Side-chain substitutions in a minibinder against homogentisate 1,2-dioxygenase

Our target was homogentisate 1,2-dioxygenase from Alphaproteobacteria, an enzyme of tyrosine breakdown. Here is its sequence, which may cover a single domain: MAAWASPGDRVAATDVAGLPAAMLAIGEAARVKLLPTPAVRYPLRPEKPGGSVSFGGLVRLHVSAPGTYRIALGSGAWIDLVAEGKAVASTAHGHGPDCSGIRKMVDFPLETGDYTLQIAANGADAITVLAVKLP

We began with this 73-residue minibinder: MLTPRERLLRALEERGVRDVRSLEDALAVLEEARKSQDLSSFYNLLRRAYDRGDRRALLEVAQWTIDYLRGRA

The predicted pose of the binder on its target:
């Protein structure tokens, strides 16, 4: 997780139209600026929307090879990976290692293509995110 | 000795924030959340709901916190 220590800056999109400007590169950690939840038009309503007290946003992932991908988060926000109006079922999740700064990890089996990462119910207006393909 | 996560979970489950007595329980939950640096996101949510006097939001965030601590989210 060496990439986790050196995140670049990104700004989340508030709707699908903004996704081309909100790319998350696989293998590169990003400190993602989030928006108040009422400002976000989620393609698929999150199970934990967080309401007006929380922050969220959308980023796009491009997957170039099928496999299992891990999304690591700096806080326990709610996430979904969405393609074609459907959420991908996760295969594993957990909290990160103690003292790592990672607070949640979720594994998704993905095919080649573009996915929307929906981030919801975060208590701060920024969150560090890293997506990696597992061996 | 209970970890900060375990203390917070216990406080949320035992006290809840469901009625008039829930104000005292909400204050206890907020105090436990303040003691845990690794739960800062949940502390921010709980504190913001408390400061706004929004009891529905406080209950929702408390339940979300429980789900997270139990590994359900």
């Amino acid at each position: 997780m060496a990439a986790w220590a050196s995140p670049g800056d990104r700004v989340a999109a508030t709707d699908v139209a903004g996704l081309p400007a909100a790319m998350l590169a696989i293998g590169e950690a990003a400190r993602v600026k989030l928006l108040p939840t009422p400002a976000v038009r989620y393609p698929l309503r999150p199970e934990k929307p967080g309401g007006s007290v929380s922050f969220g946003g959308l980023v796009r992932l491009h997957v170039s090879a099928p496999g299992t991908y891990r999304i690591a988060l700096g806080s326990g926000a709610w996430i979904d990976l969405v393609a074609e109006g459907k959420a991908v079922a996760s295969t594993a999740h957990g909290h990160g290692p103690d003292c790592s700064g990672i607070r949640k990890m979720v594994d998704f089996p993905l095919e080649t293509g573009d996915y929307t990462l929906q981030i919801a119910a975060n208590g701060a207006d920024a969150i560090t995110v890293l997506a990696v393909k597992l061996p | 000795m209970l970890t900060p996560r375990e203390r917070l979970l216990r406080a949320l489950e035992e006290r809840g924030v469901r009625d008039v007595r829930s104000l005292e329980d909400a204050l206890a939950v907020l105090e436990e959340a303040r003691k845990s640096q690794d739960l800062s996101s949940f502390y921010n949510l709980l504190r913001r709901a408390y400061d706004r006097g929004d009891r529905r939001a406080l209950l929702e965030v408390a339940q979300w916190t429980i789900d997270y601590l139990r590994g359900r989210a």

The site on the target combined strand residues, including W78, H93, R103 and K104, with loops around V53, G76, H95 and G123. The binder met it mainly through its third and fourth helices. All the structures and binding effects here were predicted by computation, and none was measured. In each round, a script made substitutions in the best binder so far, which I will call the working design.

Round 1 combined F42Y with D67L and was strongly disfavored by the calculation. F42 had rested against the target's G76, and D67 had formed a salt bridge with its K48. The variant added a hydroxyl and removed a charge, but had no reliable pose to show which mattered.

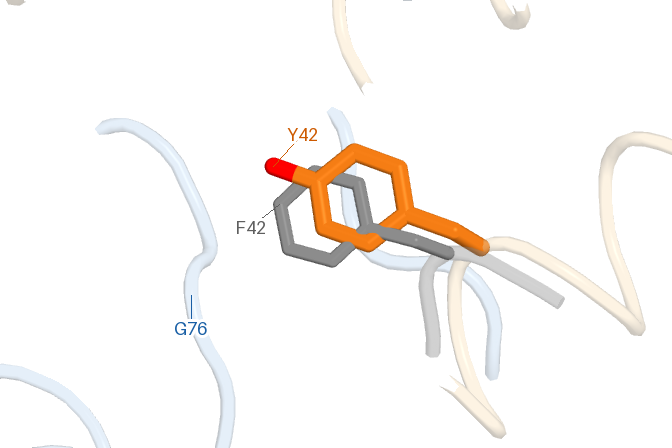
F42Y near target G76, overlaid on the earlier pose, with the old side chain gray, the new one orange and the target blue. The close-ups each come from a single predicted structure, whose polar contacts are dashed; the text goes by what most predictions agree on, which may be fewer bonds.

In round 2, R5L and F42V were heavily disfavored. Leucine could not supply the side-chain hydrogen bonding of R5, on the first helix, to target H95, and valine offered less surface than phenylalanine. Either may have hurt, as the binder could not be placed with confidence.

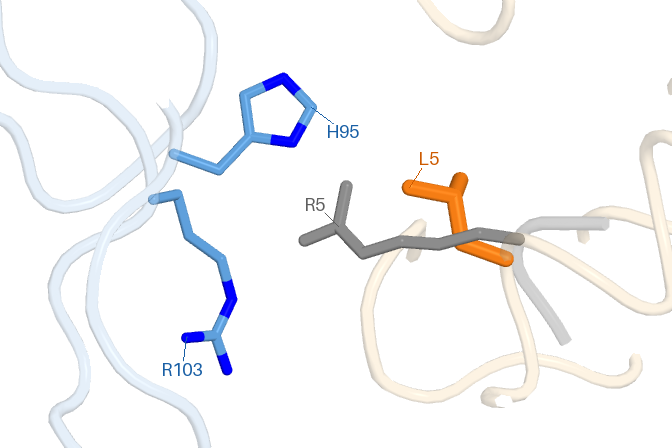
R5L overlaid on the earlier pose, near target H95 and R103.

Round 3 tried S41L and R48W, which the calculation strongly disfavored. Both original residues, on the third helix, had hydrogen-bonded to the target's backbone at G123, and R48 also at V53. No dependable pose emerged, perhaps because exposed backbone is poorly served by largely hydrophobic side chains.

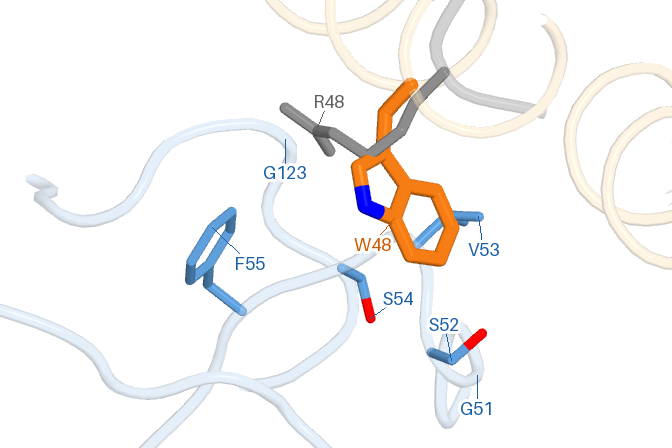
R48W overlaid on the earlier pose, near target V53 and G123.

S41D and L46F, in round 4, were also disfavored by a wide margin. L46 had made no consistent target contact, so I would suspect the charged aspartate beside the target's G123 backbone. With the placement uncertain, though, the bulkier phenylalanine could not be excluded.

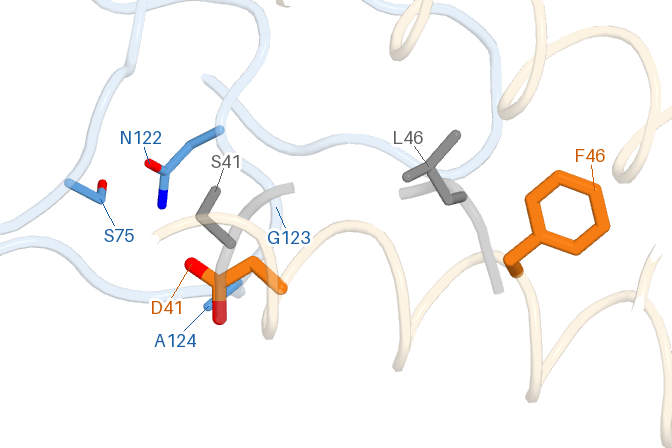
S41D and L46F with target S75, N122, G123 and A124.

Round 5 paired F42Y with R48Q and was strongly disfavored. Glutamine can hydrogen-bond, but may have been too short to span the target's V53 and G123 as arginine had. The pose was unresolved, and the tyrosine was again a possible contributor.

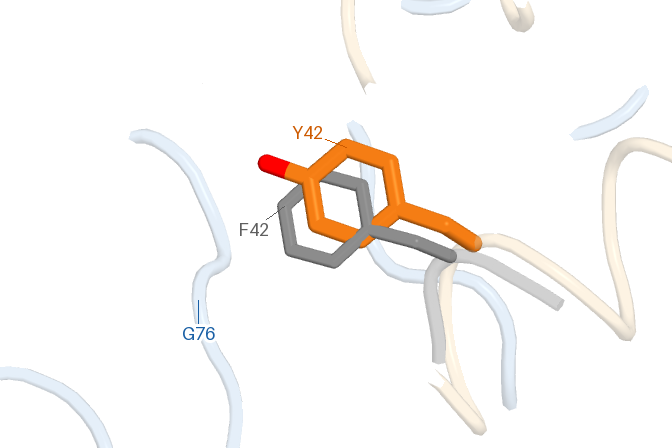
F42Y overlaid on the earlier pose, beside target G76.

In round 6 came F42V and R52M, sharply disfavored and without a trustworthy pose. Methionine lacked the group with which R52 had hydrogen-bonded to the target's S52 backbone, while valine removed the ring that had covered its G76.

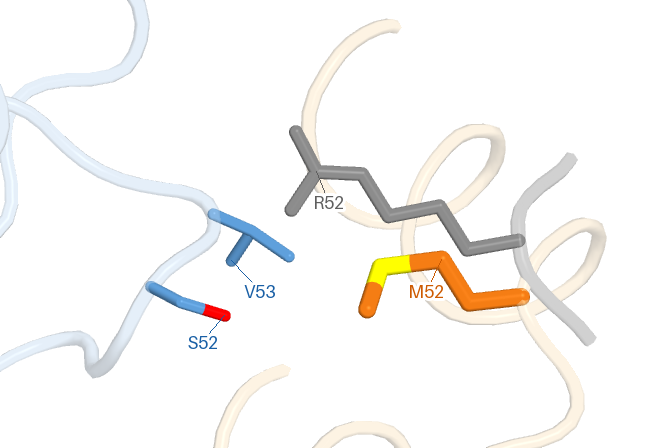
R52M overlaid on the earlier pose, near target S52 and V53.

Round 7, D38E with S41N, was disfavored. N41 kept the bond to target G123 and added contacts with its S75 and N122. However, loop residue 38 lost its backbone hydrogen bond to target R103, the binder's N44 lost its bond to target G123, and packing on target G76 and W78 thinned. The losses apparently outweighed the local gain.

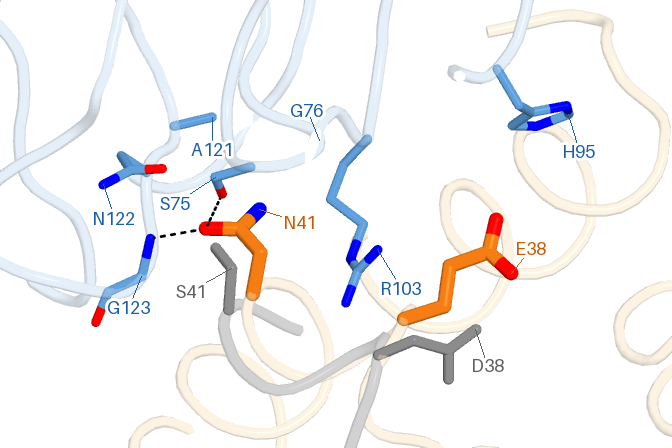
S41N and D38E with target S75, H95, R103, N122 and G123.

Round 8 introduced F42I and Y68E, and the calculation disfavored them. I42 made no lasting contact. Y68, on the fourth helix, had lain against the target's G76 and H95 and bonded to its R103 backbone, whereas glutamate only grazed its W78 and K104. The binder's W64 also lost some packing.

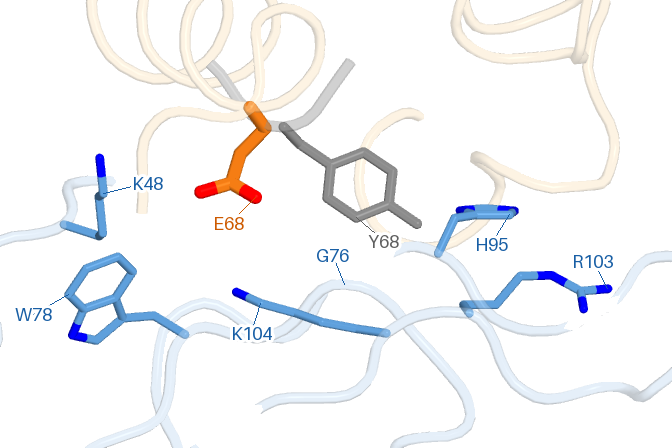
Y68E with target G76, W78, H95, R103 and K104.

Round 9 introduced D38E and Y68S, and the calculation favored them. E38 leaned on target R103, S68 retained only a backbone hydrogen bond to target H95, and the binder's S41 gained a bond to target N122. Yet the salt bridge to target K48 disappeared, as did A73's packing on target W78, so the contacts did not readily explain the result. Both substitutions entered the working design.

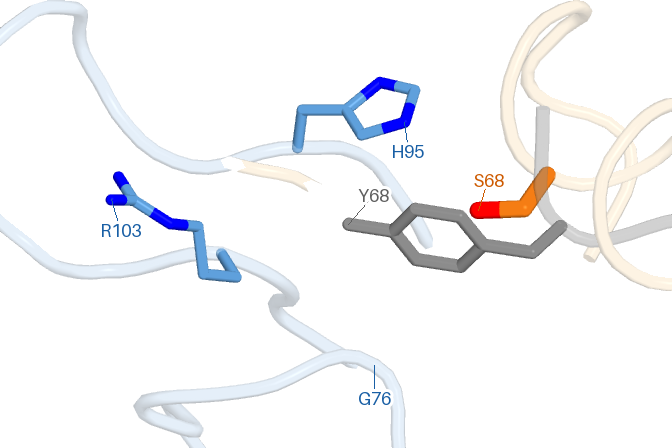
Y68S with target G76, H95 and R103.

N44P and W64D, in round 10, were strongly disfavored, leaving no credible pose. W64 had spread across the target's K48, A77, W78 and A121, a surface that a small, charged aspartate could hardly cover. Proline removed the amide that had bonded to target G123 and may also have distorted the third helix.

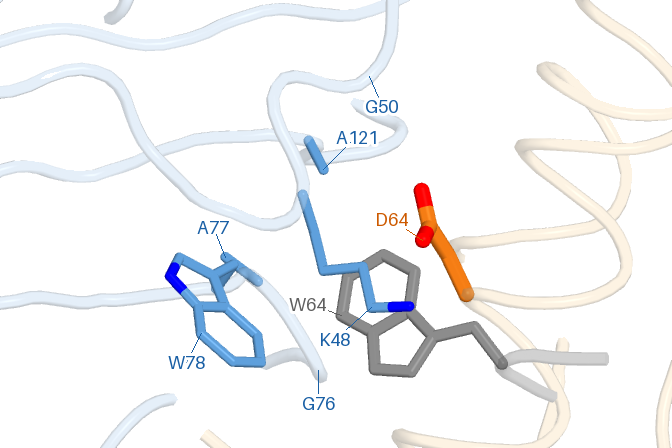
W64D with target K48, A77, W78 and A121.

Round 11 tested R52W and W64Q, a pair heavily disfavored by the calculation. The arginine that had bonded to target S52 was gone, along with the broad ring at binder position 64. Placement was uncertain, but a neutral polar group seemed no remedy for losing that ring.

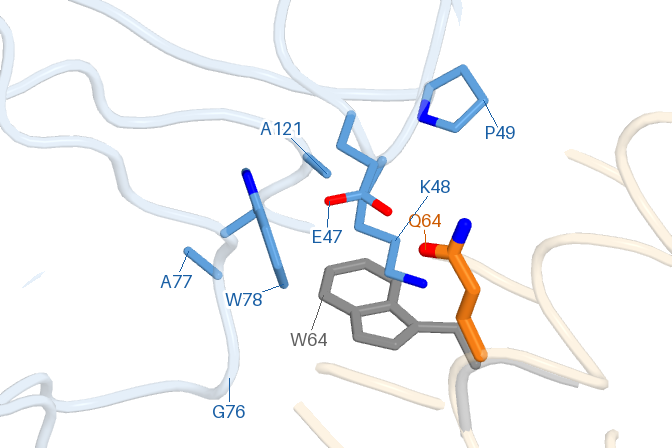
W64Q overlaid on the earlier pose, near target K48, W78 and A121.

In round 12, R48Y with A73Q was strongly disfavored and gave no reliable pose. The terminal A73 had bonded to target K104 through its backbone, which glutamine could in principle also do. That made the loss of R48's hydrogen bonds the likelier cause.

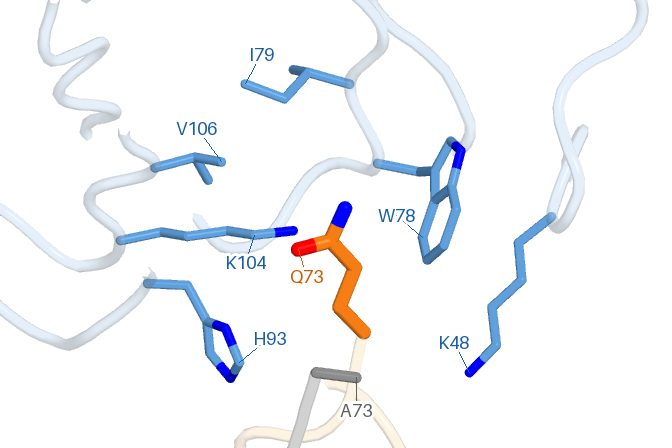
A73Q with target W78, I79, H93 and K104.

Round 13 brought R52Y and R72L, and the calculation was essentially indifferent. Tyrosine stayed against target V53 but gave up the bonds to its S52, while L72 only brushed target H93, where R72 had made a backbone hydrogen bond. Those bonds appeared dispensable here. The working design stayed as it was.

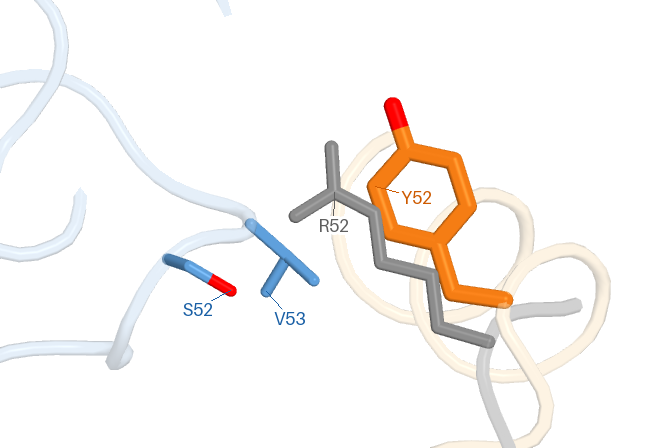
R52Y with target S52 and V53.

R5K and N44T, in round 14, were disfavored by a large margin. R5 had rested on target H95, and N44 had both touched and bonded to target G123. Charge and polarity were preserved, yet the pose became uncertain, suggesting that length or shape mattered at one or both positions.

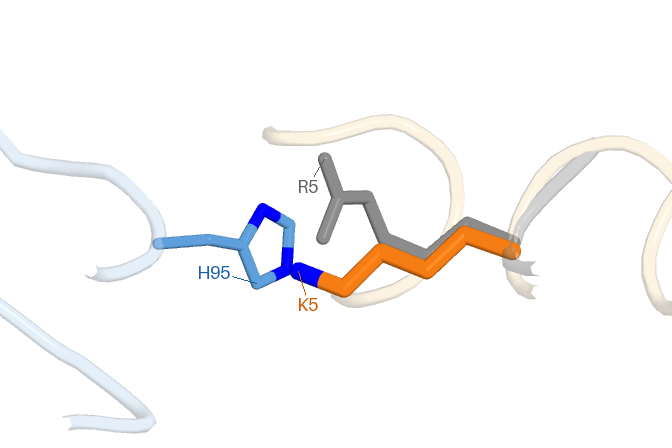
R5K overlaid on the earlier pose, beside target H95.

Round 15 combined E60D and W64S, which the calculation strongly disfavored and could not confidently place. E60 had merely skimmed target P49, so shrinking the well-packed tryptophan to serine was the more plausible cause.

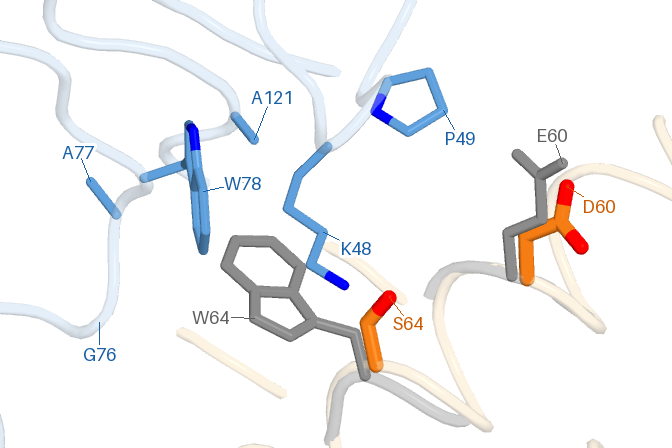
W64S and E60D overlaid on the earlier pose, near target K48, P49 and W78.

In round 16, S41T and R48K were heavily disfavored, with no settled pose. Threonine's extra methyl may have crowded the target's N122 and G123. Lysine kept the charge but lacked the branched guanidinium with which arginine can bond to separate backbone sites.

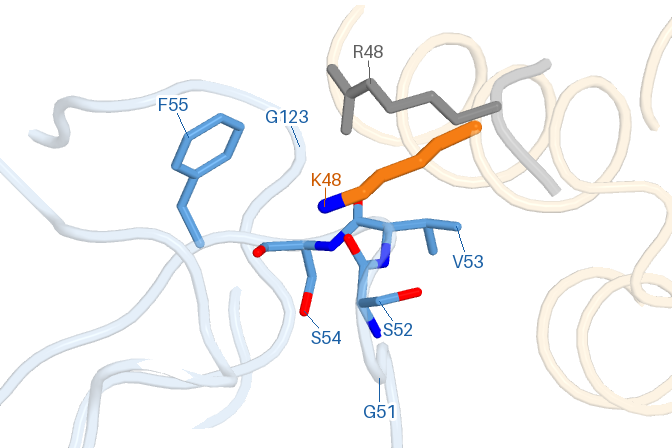
R48K overlaid on the earlier pose, near target V53 and G123.

Round 17 tried Q37P and A73R, which the calculation strongly favored. Where alanine had offered a backbone bond to target K104, R73 lay against the target's W78 and H93 and hydrogen-bonded to its I79 backbone. Arginine's flat tip suits aromatic rings, which probably outweighed the like charge of nearby target K104 and F42's lost contact with target G76. P37 went from no stable contact to grazing target R103, though it may have helped by stiffening its loop. Both substitutions were carried forward.

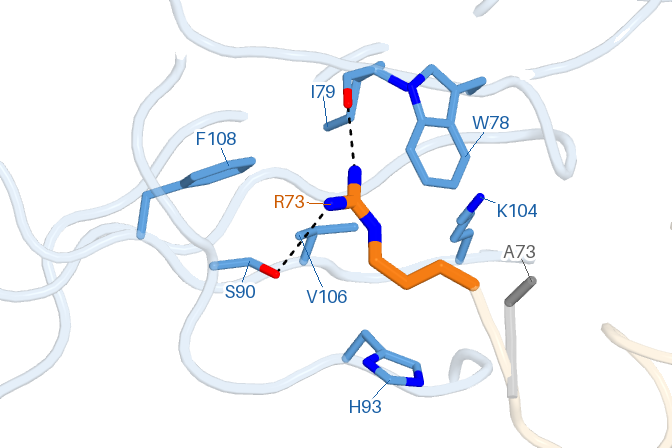
A73R with target W78, I79, H93 and K104.

E38R and S68Y, in round 18, were favored. R38 added a salt bridge and a hydrogen bond to target D98 while staying against the like-charged target R103. The restored tyrosine covered the target's G76, H95, R103 and K104 and bonded to its R103 backbone. Elsewhere, F42 returned to target G76 and R73 reached target V106, though R5 lost a bond to target H95. Either substitution could have supplied the gain, and both joined the working design.

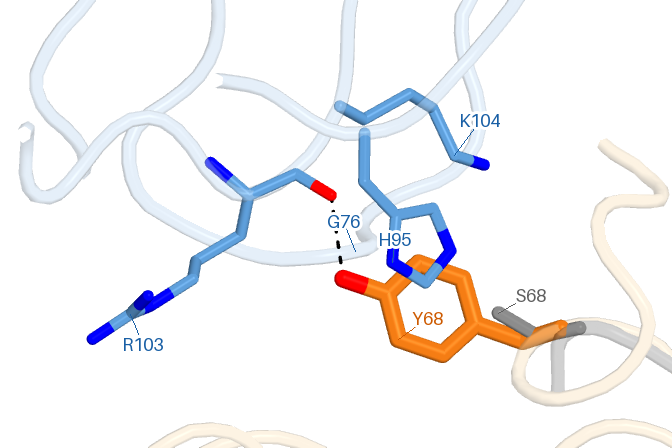
S68Y with target G76, H95, R103 and K104.

Round 19 made R38D and R73D and was strongly disfavored. D38 lost the link to target D98. D73 formed a salt bridge with target K104 but gave up the arginine's packing and hydrogen bonds, and Y68's packing shrank. Even with D67 paired again with target K48, complementary charge apparently could not replace a close fit.

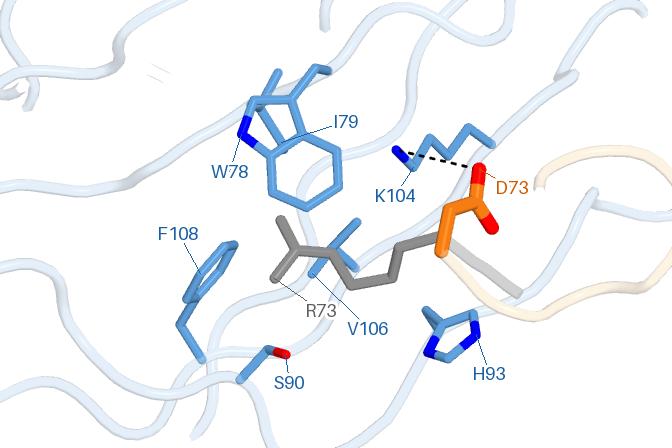
R73D with target W78, I79, S90, H93, K104 and V106.

The best design overall was therefore the one from round 18. It differed from the start by Q37P, D38R and A73R, and the calculation strongly favored it over that starting point. Its sequence was: MLTPRERLLRALEERGVRDVRSLEDALAVLEEARKSPRLSSFYNLLRRAYDRGDRRALLEVAQWTIDYLRGRR

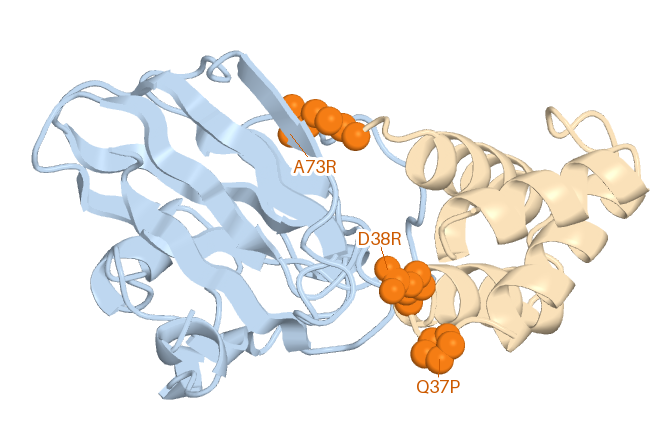
The final complex, with the target pale blue, the binder pale orange and side chains that differ from the start as orange spheres.

So what did this target want from a binder? On the third helix, the predictions favored S41, N44 and R48, polar side chains that bonded to the target's backbone around V53 and G123, with hydrophobic F42 and the untested L45 packing alongside. On the fourth helix they favored the large aromatic W64. Tyrosine at binder position 68 fitted the best design, although serine had also appeared in a favored variant. In the binder's loops they favored long arginines, R38 reaching target D98 and R73 lying against target W78 and H93, with proline at 37.

The predictions argued against small or polar replacements for W64, aspartates at 38 and 73 together, and variants with even conservative changes at 41, 44 or 48. Since substitutions always came in pairs, each single-position preference remained an inference.